Engineer: The target is aminoglycoside adenylyltransferase from Micromonospora: MDELARRQVASIAEVVEVTGTAGMPVWLRGGWAMDFQLGAVTRPHLDVDWYCWRDDADRLAALLLARGWLPDPRMPVETQLDLVVGDVEVSFAYLGRDRAGRPTVGGGSWAGAPLPAGMLDAPSGRIGTLTVPTISVAAQIEFKQMYPV

The starting minibinder is: SQREFRELFKRFQERIARREADDEEAVRLLKYFHERGEYYYIYYVLLLLAAAGQYDLIKKVIKRFPEAKEALREVARSQGGPFYEFLLEALR

Modelled complex:
């Protein structure tokens, strides 16, 4: 595992600790989520991507900024919280809820759009001793089929 | 540049952690970001102060630089949530 991947995993562990202590659910997504479900680091990743509830976004930002994480605002800012710690880029895409409590896109022009069934119901992934909530593998596959290349 | 903005934010963050920040330097930093249209950095500065429990400092800063309210309104339309309501109360 290269040095950037080690720092990315360290950021993942910090998020799990901070959010677990605060009772604030988050879910890893993207390439790291797949690796955690596979049980190993399979390739280099450019960044670390999560989902968080939109209603938690300010509190999550406050907790991480207080720990020395820095803002890295990128467009579109209404859809995700973008931070950096060292050279690790970390984003939290926002979730909302419909009237039935099911997750939806939480911000931007697609706010309210449904997300894959069961996306937040998967067992946690694991690499070594680090256990991390992730979105489901089925949701990961569905997202990749939307972007075939 | 975003590197420059992050470095200025980091220096202020360190002063908040040491309980050394005052309203004069906070206002200078907010004016710097406002002049450049960096409203999310204004929001993050105020969020950092709130996270550090510096509510009296927030009130002093907004009194001296009321233009920051416009930046908060722009950010609030996209963010929402209980922290935004807390900031509004602190601005009374």
């Amino acid at each position: 595992m290269d040095e950037l991947a080690r720092r990315q995993v360290a950021s993942i562990a910090e998020v799990v600790e901070v959010t677990g202590t605060a009772g604030m659910p988050v879910w890893l997504r993207g390439g790291w989520a797949m690796d955690f479900q596979l049980g190993a680091v399979t390739r280099p990743h450019l960044d670390v991507d999560w989902y968080c509830w939109r209603d938690d976004a300010d509190r999550l930002a406050a907790l991480l900024l207080a720990r020395g994480w820095l803002p890295d605002p990128r467009m579109p800012v209404e859809t995700q919280l973008d931070l950096v710690v060292g050279d690790v880029e970390v984003s939290f895409a926002y979730l909302g809820r419909d009237r039935a409590g099911r997750p939806t896109v939480g911000g931007g022009s697609w706010a309210g759009a449904p997300l894959p069934a069961g996306m937040l119901d998967a067992p946690s992934g694991r690499i070594g001793t680090l256990t991390v909530p992730t979105i489901s593998v089925a949701a990961q596959i569905e997202f990749k089929q939307m972007y075939p290349v | 540049s975003q590197r420059e903005f992050r470095e200025l934010f980091k220096r202020f963050q360190e002063r908040i952690a040491r309980r050394e920040a005052d309203d004069e330097e906070a206002v200078r930093l907010l004016k710097y970001f406002h002049e450049r249209g960096e409203y999310y950095y204004i929001y993050y500065v105020l969020l950092l102060l709130a996270a550090a429990g510096q509510y009296d400092l927030i009130k002093k800063v907004i009194k001296r630089f009321p233009e920051a309210k416009e930046a908060l309104r722009e950010v609030a339309r996209s963010q929402g949530g209980p922290f935004y309501e807390f900031l509004l109360e602190a601005l009374r």

Analyst: Every structure and outcome here is a prediction, with no experimental measurement behind it.

Engineer: Does the binder edit Q13S weaken predicted binding?

Analyst: Yes, it does. In the binder's first helix, Q13 hydrogen-bonds to the backbone of target L65 and W69 and rests against G68. Serine only grazes L65, probably because it is too short to reach those backbone groups. The starting design remains the running best.

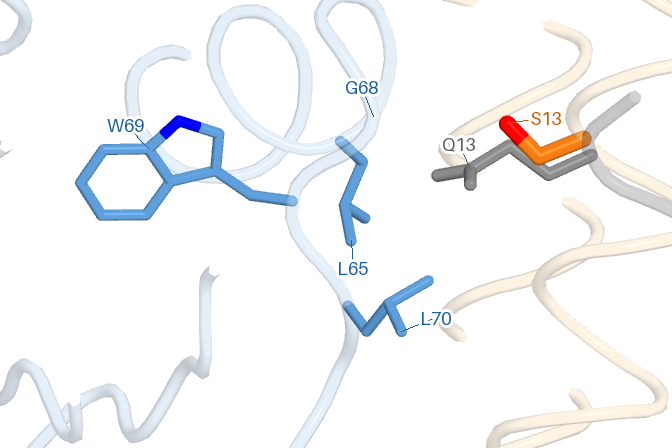
Q13S, with the old side chain gray, the new one orange, and target L65, G68, W69 and L70 blue. The close-ups each come from a single predicted structure, whose polar contacts are dashed; the discussion ignores those that don't recur across predictions.

Engineer: Does L47H render the binder less effective at binding the target?

Analyst: Yes, it is predicted to be far less effective, so leucine stays. Binder L47, in helix 3, lies against target A61 and A62. The histidine design has no reliable placement on the target, so I can only infer that a polar ring suits this small nonpolar patch poorly.

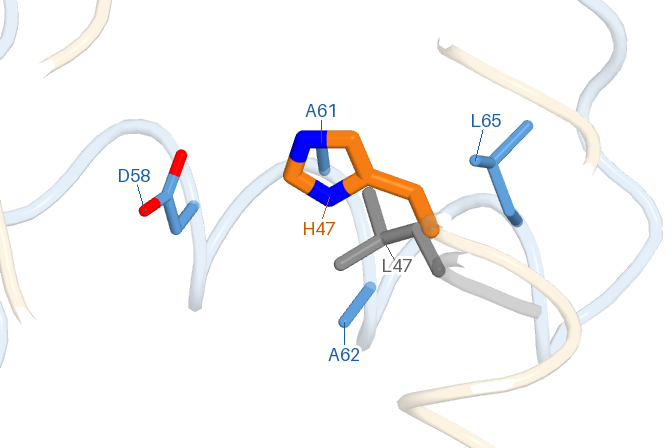
L47H, with target D58, A61, A62 and L65.

Engineer: Is R6P expected to enhance or reduce affinity?

Analyst: It is expected to reduce it sharply, and the edit is dropped. Binder R6, in helix 1, leans on target P71 and forms a salt bridge with D72. Proline loses both and just brushes target L70. It may also disturb the helix, since its backbone cannot donate a hydrogen bond.

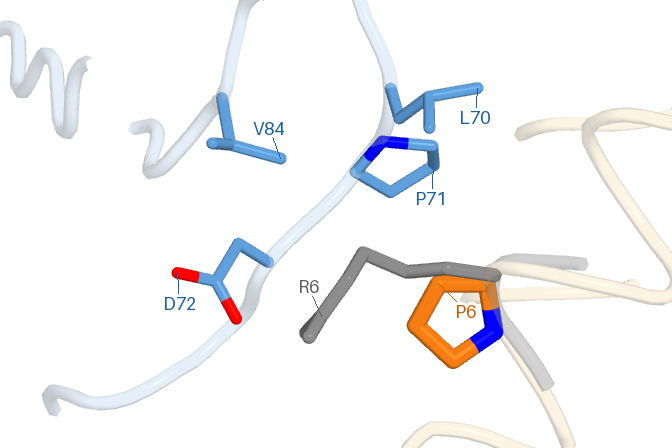
R6P, with target L70, P71, D72 and V84.

Engineer: If the Y41W design were made, would it lose grip on the target?

Analyst: No, its predicted grip tightens, making it the running best. At this helix 3 position, both rings sit against target P71 and P73. Aromatic faces pair well with proline, and the broader tryptophan may cover this loop better. Binder Y84 also gains a backbone hydrogen bond to target D58.

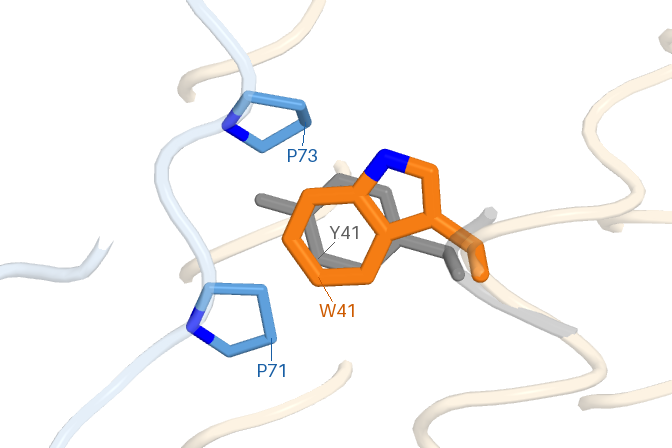
Y41W, with target P71 and P73.

Engineer: With W41 carried forward, does L47R weaken binding?

Analyst: Yes, the computed binding is far weaker, and leucine is kept. Binder L47 now makes only light contact with target D58, A61, A62 and L65. Arginine could in principle pair with D58, but this design has no dependable bound arrangement. A long, charged side chain may be hard to accommodate there.

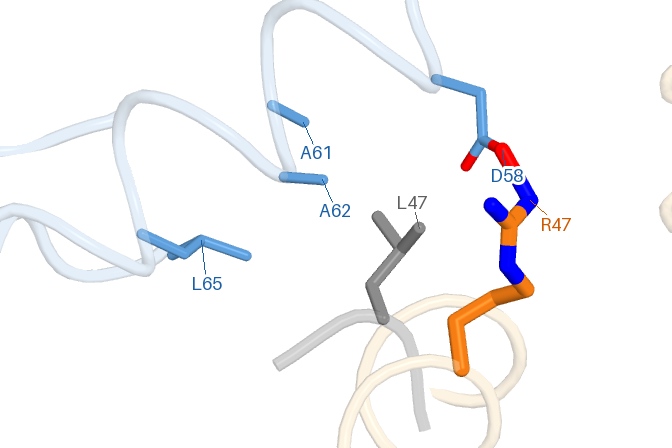
L47R, with target D58, A61, A62 and L65.

Engineer: Does F9H make the binder less effective?

Analyst: Yes, much less effective in the prediction, so phenylalanine stays. From helix 1, binder F9 spans target L65, L70 and P71. Histidine keeps only P71, suggesting that a smaller, more polar ring cannot cover the hydrophobic leucines. Binder R6 also shifts from target P71 to L70.

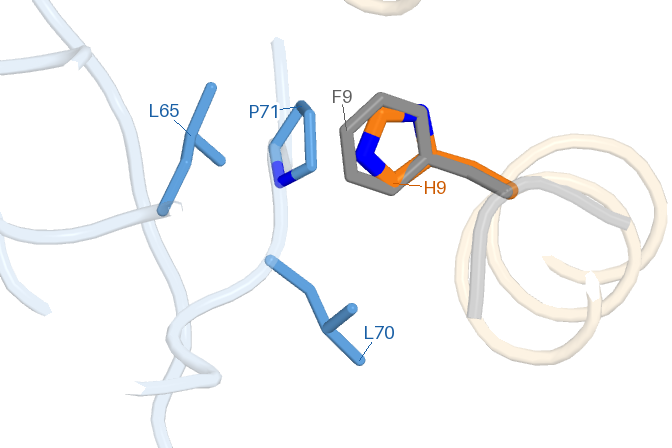
F9H, with target L65, L70 and P71.

Engineer: Is Y84F expected to be affinity-enhancing or affinity-reducing?

Analyst: It is expected to be neither, and the running best is unchanged. Binder Y84, in helix 6, hydrogen-bonds to target D58 through its own backbone, so the bond survives removal of the hydroxyl. Phenylalanine also settles against D58, with no evident benefit.

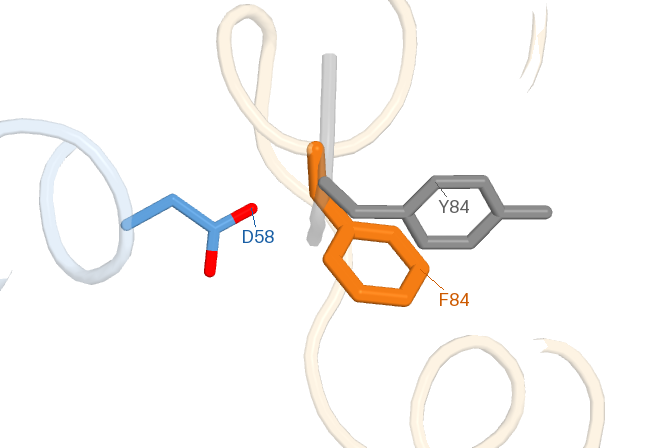
Y84F, with target D58.

Engineer: Would Y40K loosen the binder's grip?

Analyst: Yes, the modelled grip loosens, and the edit is set aside. Binder Y40, in helix 3, rests on target V77, while lysine touches both V77 and P73. Elsewhere, binder R6 leaves target P71, binder Q79 trades its hydrogen bond to the V77 backbone for packing, and binder Y84 loses its bond to target D58. A charge beside nonpolar residues may be the cost.

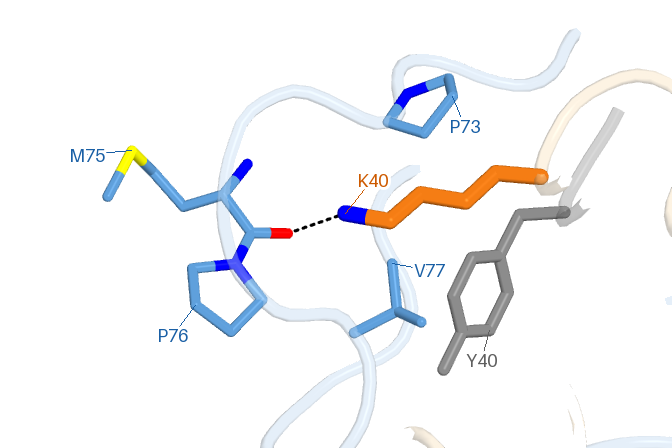
Y40K, with target P73, M75, P76 and V77.

Engineer: Do R6E and L47V together weaken binding?

Analyst: Yes, predicted binding falls steeply, and neither is kept. Binder R6 touches target P71 and pairs with D72, although it sits near the like-charged R74. Binder L47 lightly contacts the target helix around A62. The new design cannot be placed with confidence. Glutamate might repel D72, and valine is shorter than leucine and less suited to helices, but their effects cannot be separated.

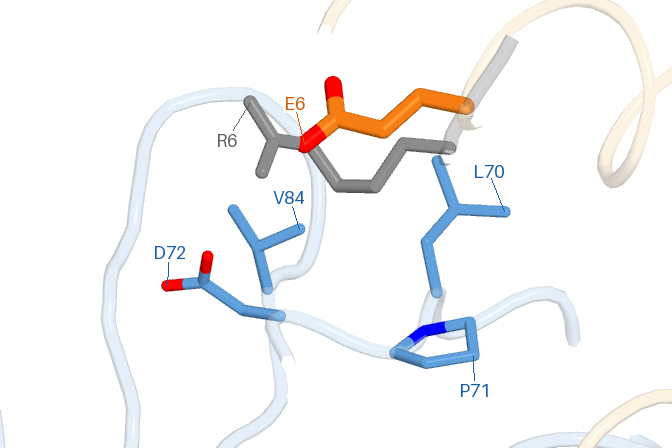
R6E, with target L70, P71, D72 and V84.

Engineer: Do Y40M and A51G render the binder less effective?

Analyst: No, it is predicted to be more effective, and this becomes the running best. Both edits lie in helix 3. Methionine keeps tyrosine's contact with target V77, offering a flexible, nonpolar chain. Binder A51 rests on target A62, whereas glycine only skims A62 and A66.

Packing is gained between binder R6 and target L70, binder L47 and target D58, and binder Q79 and target V77. The same R6, Q79 and Y84 contacts disappear as with Y40K, so those losses alone cannot explain either result. Neither edit can take the credit separately.

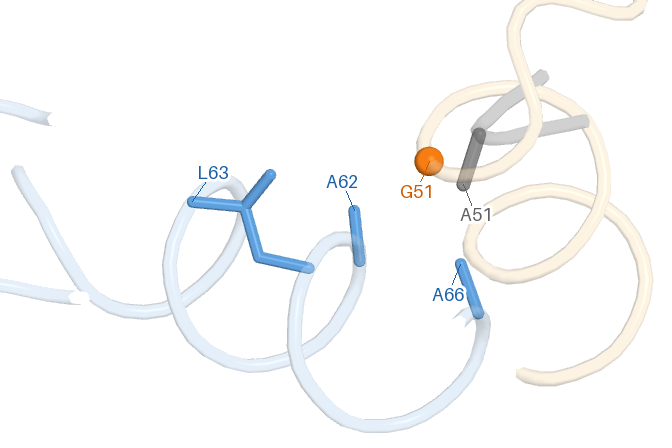
A51G, with target A62, L63 and A66.

Engineer: On the binder carrying M40, W41 and G51, should F9M raise or lower affinity?

Analyst: It is expected to do neither, so F9 stays. Methionine keeps target L70 and P71 but gives up L65, while binder R6 picks up target P71 and binder L48 picks up target A66. Set beside the histidine result, this suggests that hydrophobic character matters more here than a ring.

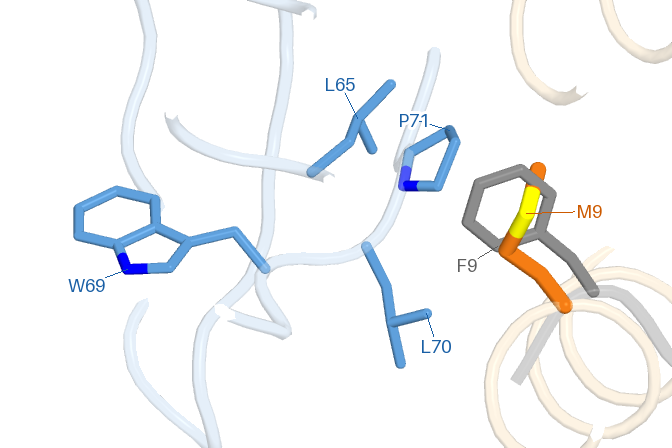
F9M, with target L65, W69, L70 and P71.

Engineer: If a design with A17H and E25D were made, would it lose grip?

Analyst: Yes, its predicted grip loosens greatly, and both edits are dropped. Neither binder A17, in helix 1, nor E25, in helix 2, touches the target consistently, and the new design's placement is uncertain. The contacts do not explain this loss.

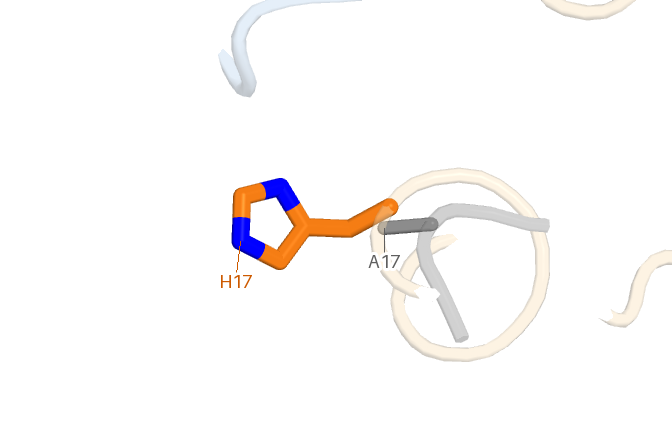
A17H laid onto the earlier design's pose, with no target residue near enough to draw.

Engineer: Do S78L and F83K weaken binding?

Analyst: No, predicted binding looks about the same, and the running best stands. Binder position 78, in helix 5, only grazes target E78 with either side chain. In helix 6, binder F83 lies against target D58, which lysine scarcely reaches despite its opposite charge. Binder R6 and Q79 gain hydrogen bonds to the backbone of target P71 and V77, respectively, perhaps offsetting the lost packing.

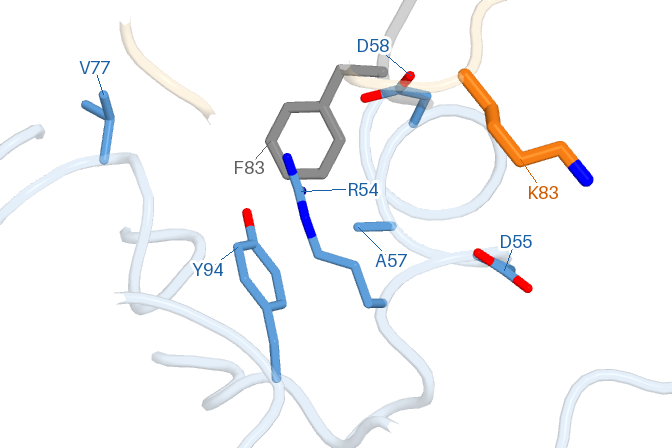
F83K, with target R54, D55, A57, D58, V77 and Y94.

Engineer: Does pairing Q13S with A17H make the binder less effective?

Analyst: No, it is predicted to be about equally effective, and neither edit is adopted. Serine gives up glutamine's bonds to the backbone of target L65 and W69. Binder H17, unlike alanine, meets target A66 and hydrogen-bonds to its backbone, and binder Y84 regains its bond to target D58. So H17 can be tolerated, which points to E25D or that particular combination in the earlier loss.

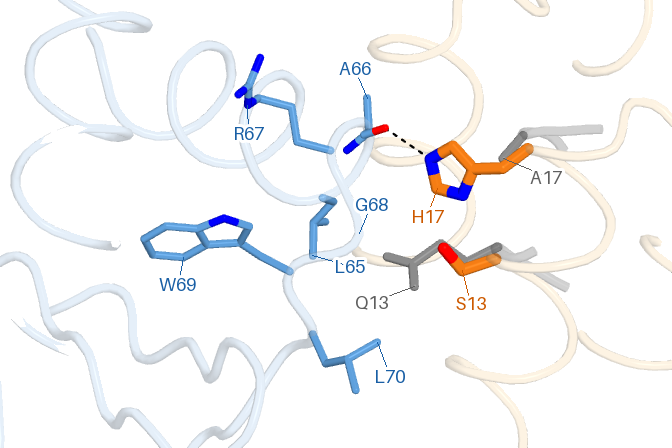
Q13S and A17H, with target L65, A66, R67, G68, W69 and L70.

Engineer: Is Q13S alone, on the running best, expected to enhance or reduce affinity?

Analyst: It is expected to do neither, so Q13 stays. Serine again loses the bonds to the target backbone and only brushes target L70. H17 therefore seems unnecessary as compensation. The same edit hurts the starting design, so its cost apparently depends on the rest of the binder, for reasons the contacts leave unclear.

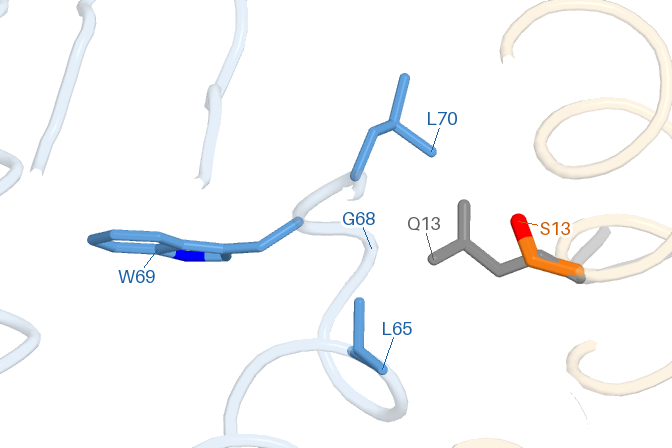
Q13S, with target L65, G68, W69 and L70.

Engineer: Which design is best overall?

Analyst: The one carrying Y40M, W41 from Y41W, and A51G. It is predicted to bind far better than the start, with a confidently modelled interface: SQREFRELFKRFQERIARREADDEEAVRLLKYFHERGEYMWIYYVLLLLAGAGQYDLIKKVIKRFPEAKEALREVARSQGGPFYEFLLEALR

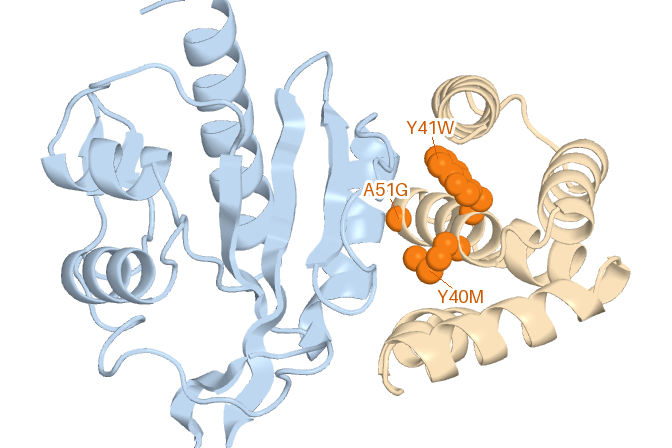
The final complex, with the target pale blue, the binder pale orange, and side chains that differ from the start as orange spheres.

Engineer: What does this target want from a binder?

Analyst: The predictions favor nonpolar cover of the target's helix and following loop, with polar contacts alongside. In binder helix 1, that means arginine at 6 to pair with target D72, and phenylalanine or methionine at 9 against target L70 and P71. Binder K10 also rests on L70. Binder Q13 bonds to the target backbone, though serine is tolerated in the final design.

In binder helix 3, they favor tryptophan at 41 against target P71, leucine at 47 against target D58 and A62, and methionine at 40 against target V77, together with glycine at 51. Binder Y43 hydrogen-bonds to target D58, and binder Y44, L48, Q79, F83 and F86 complete the interface, though of these only F83 is varied.

They disfavor proline at binder position 6, histidine at 9, lysine at 40, and histidine or arginine at 47, as well as the pairs R6E with L47V and A17H with E25D. Above all, they favor keeping the salt bridge and keeping binder positions 9, 40 and 47 hydrophobic.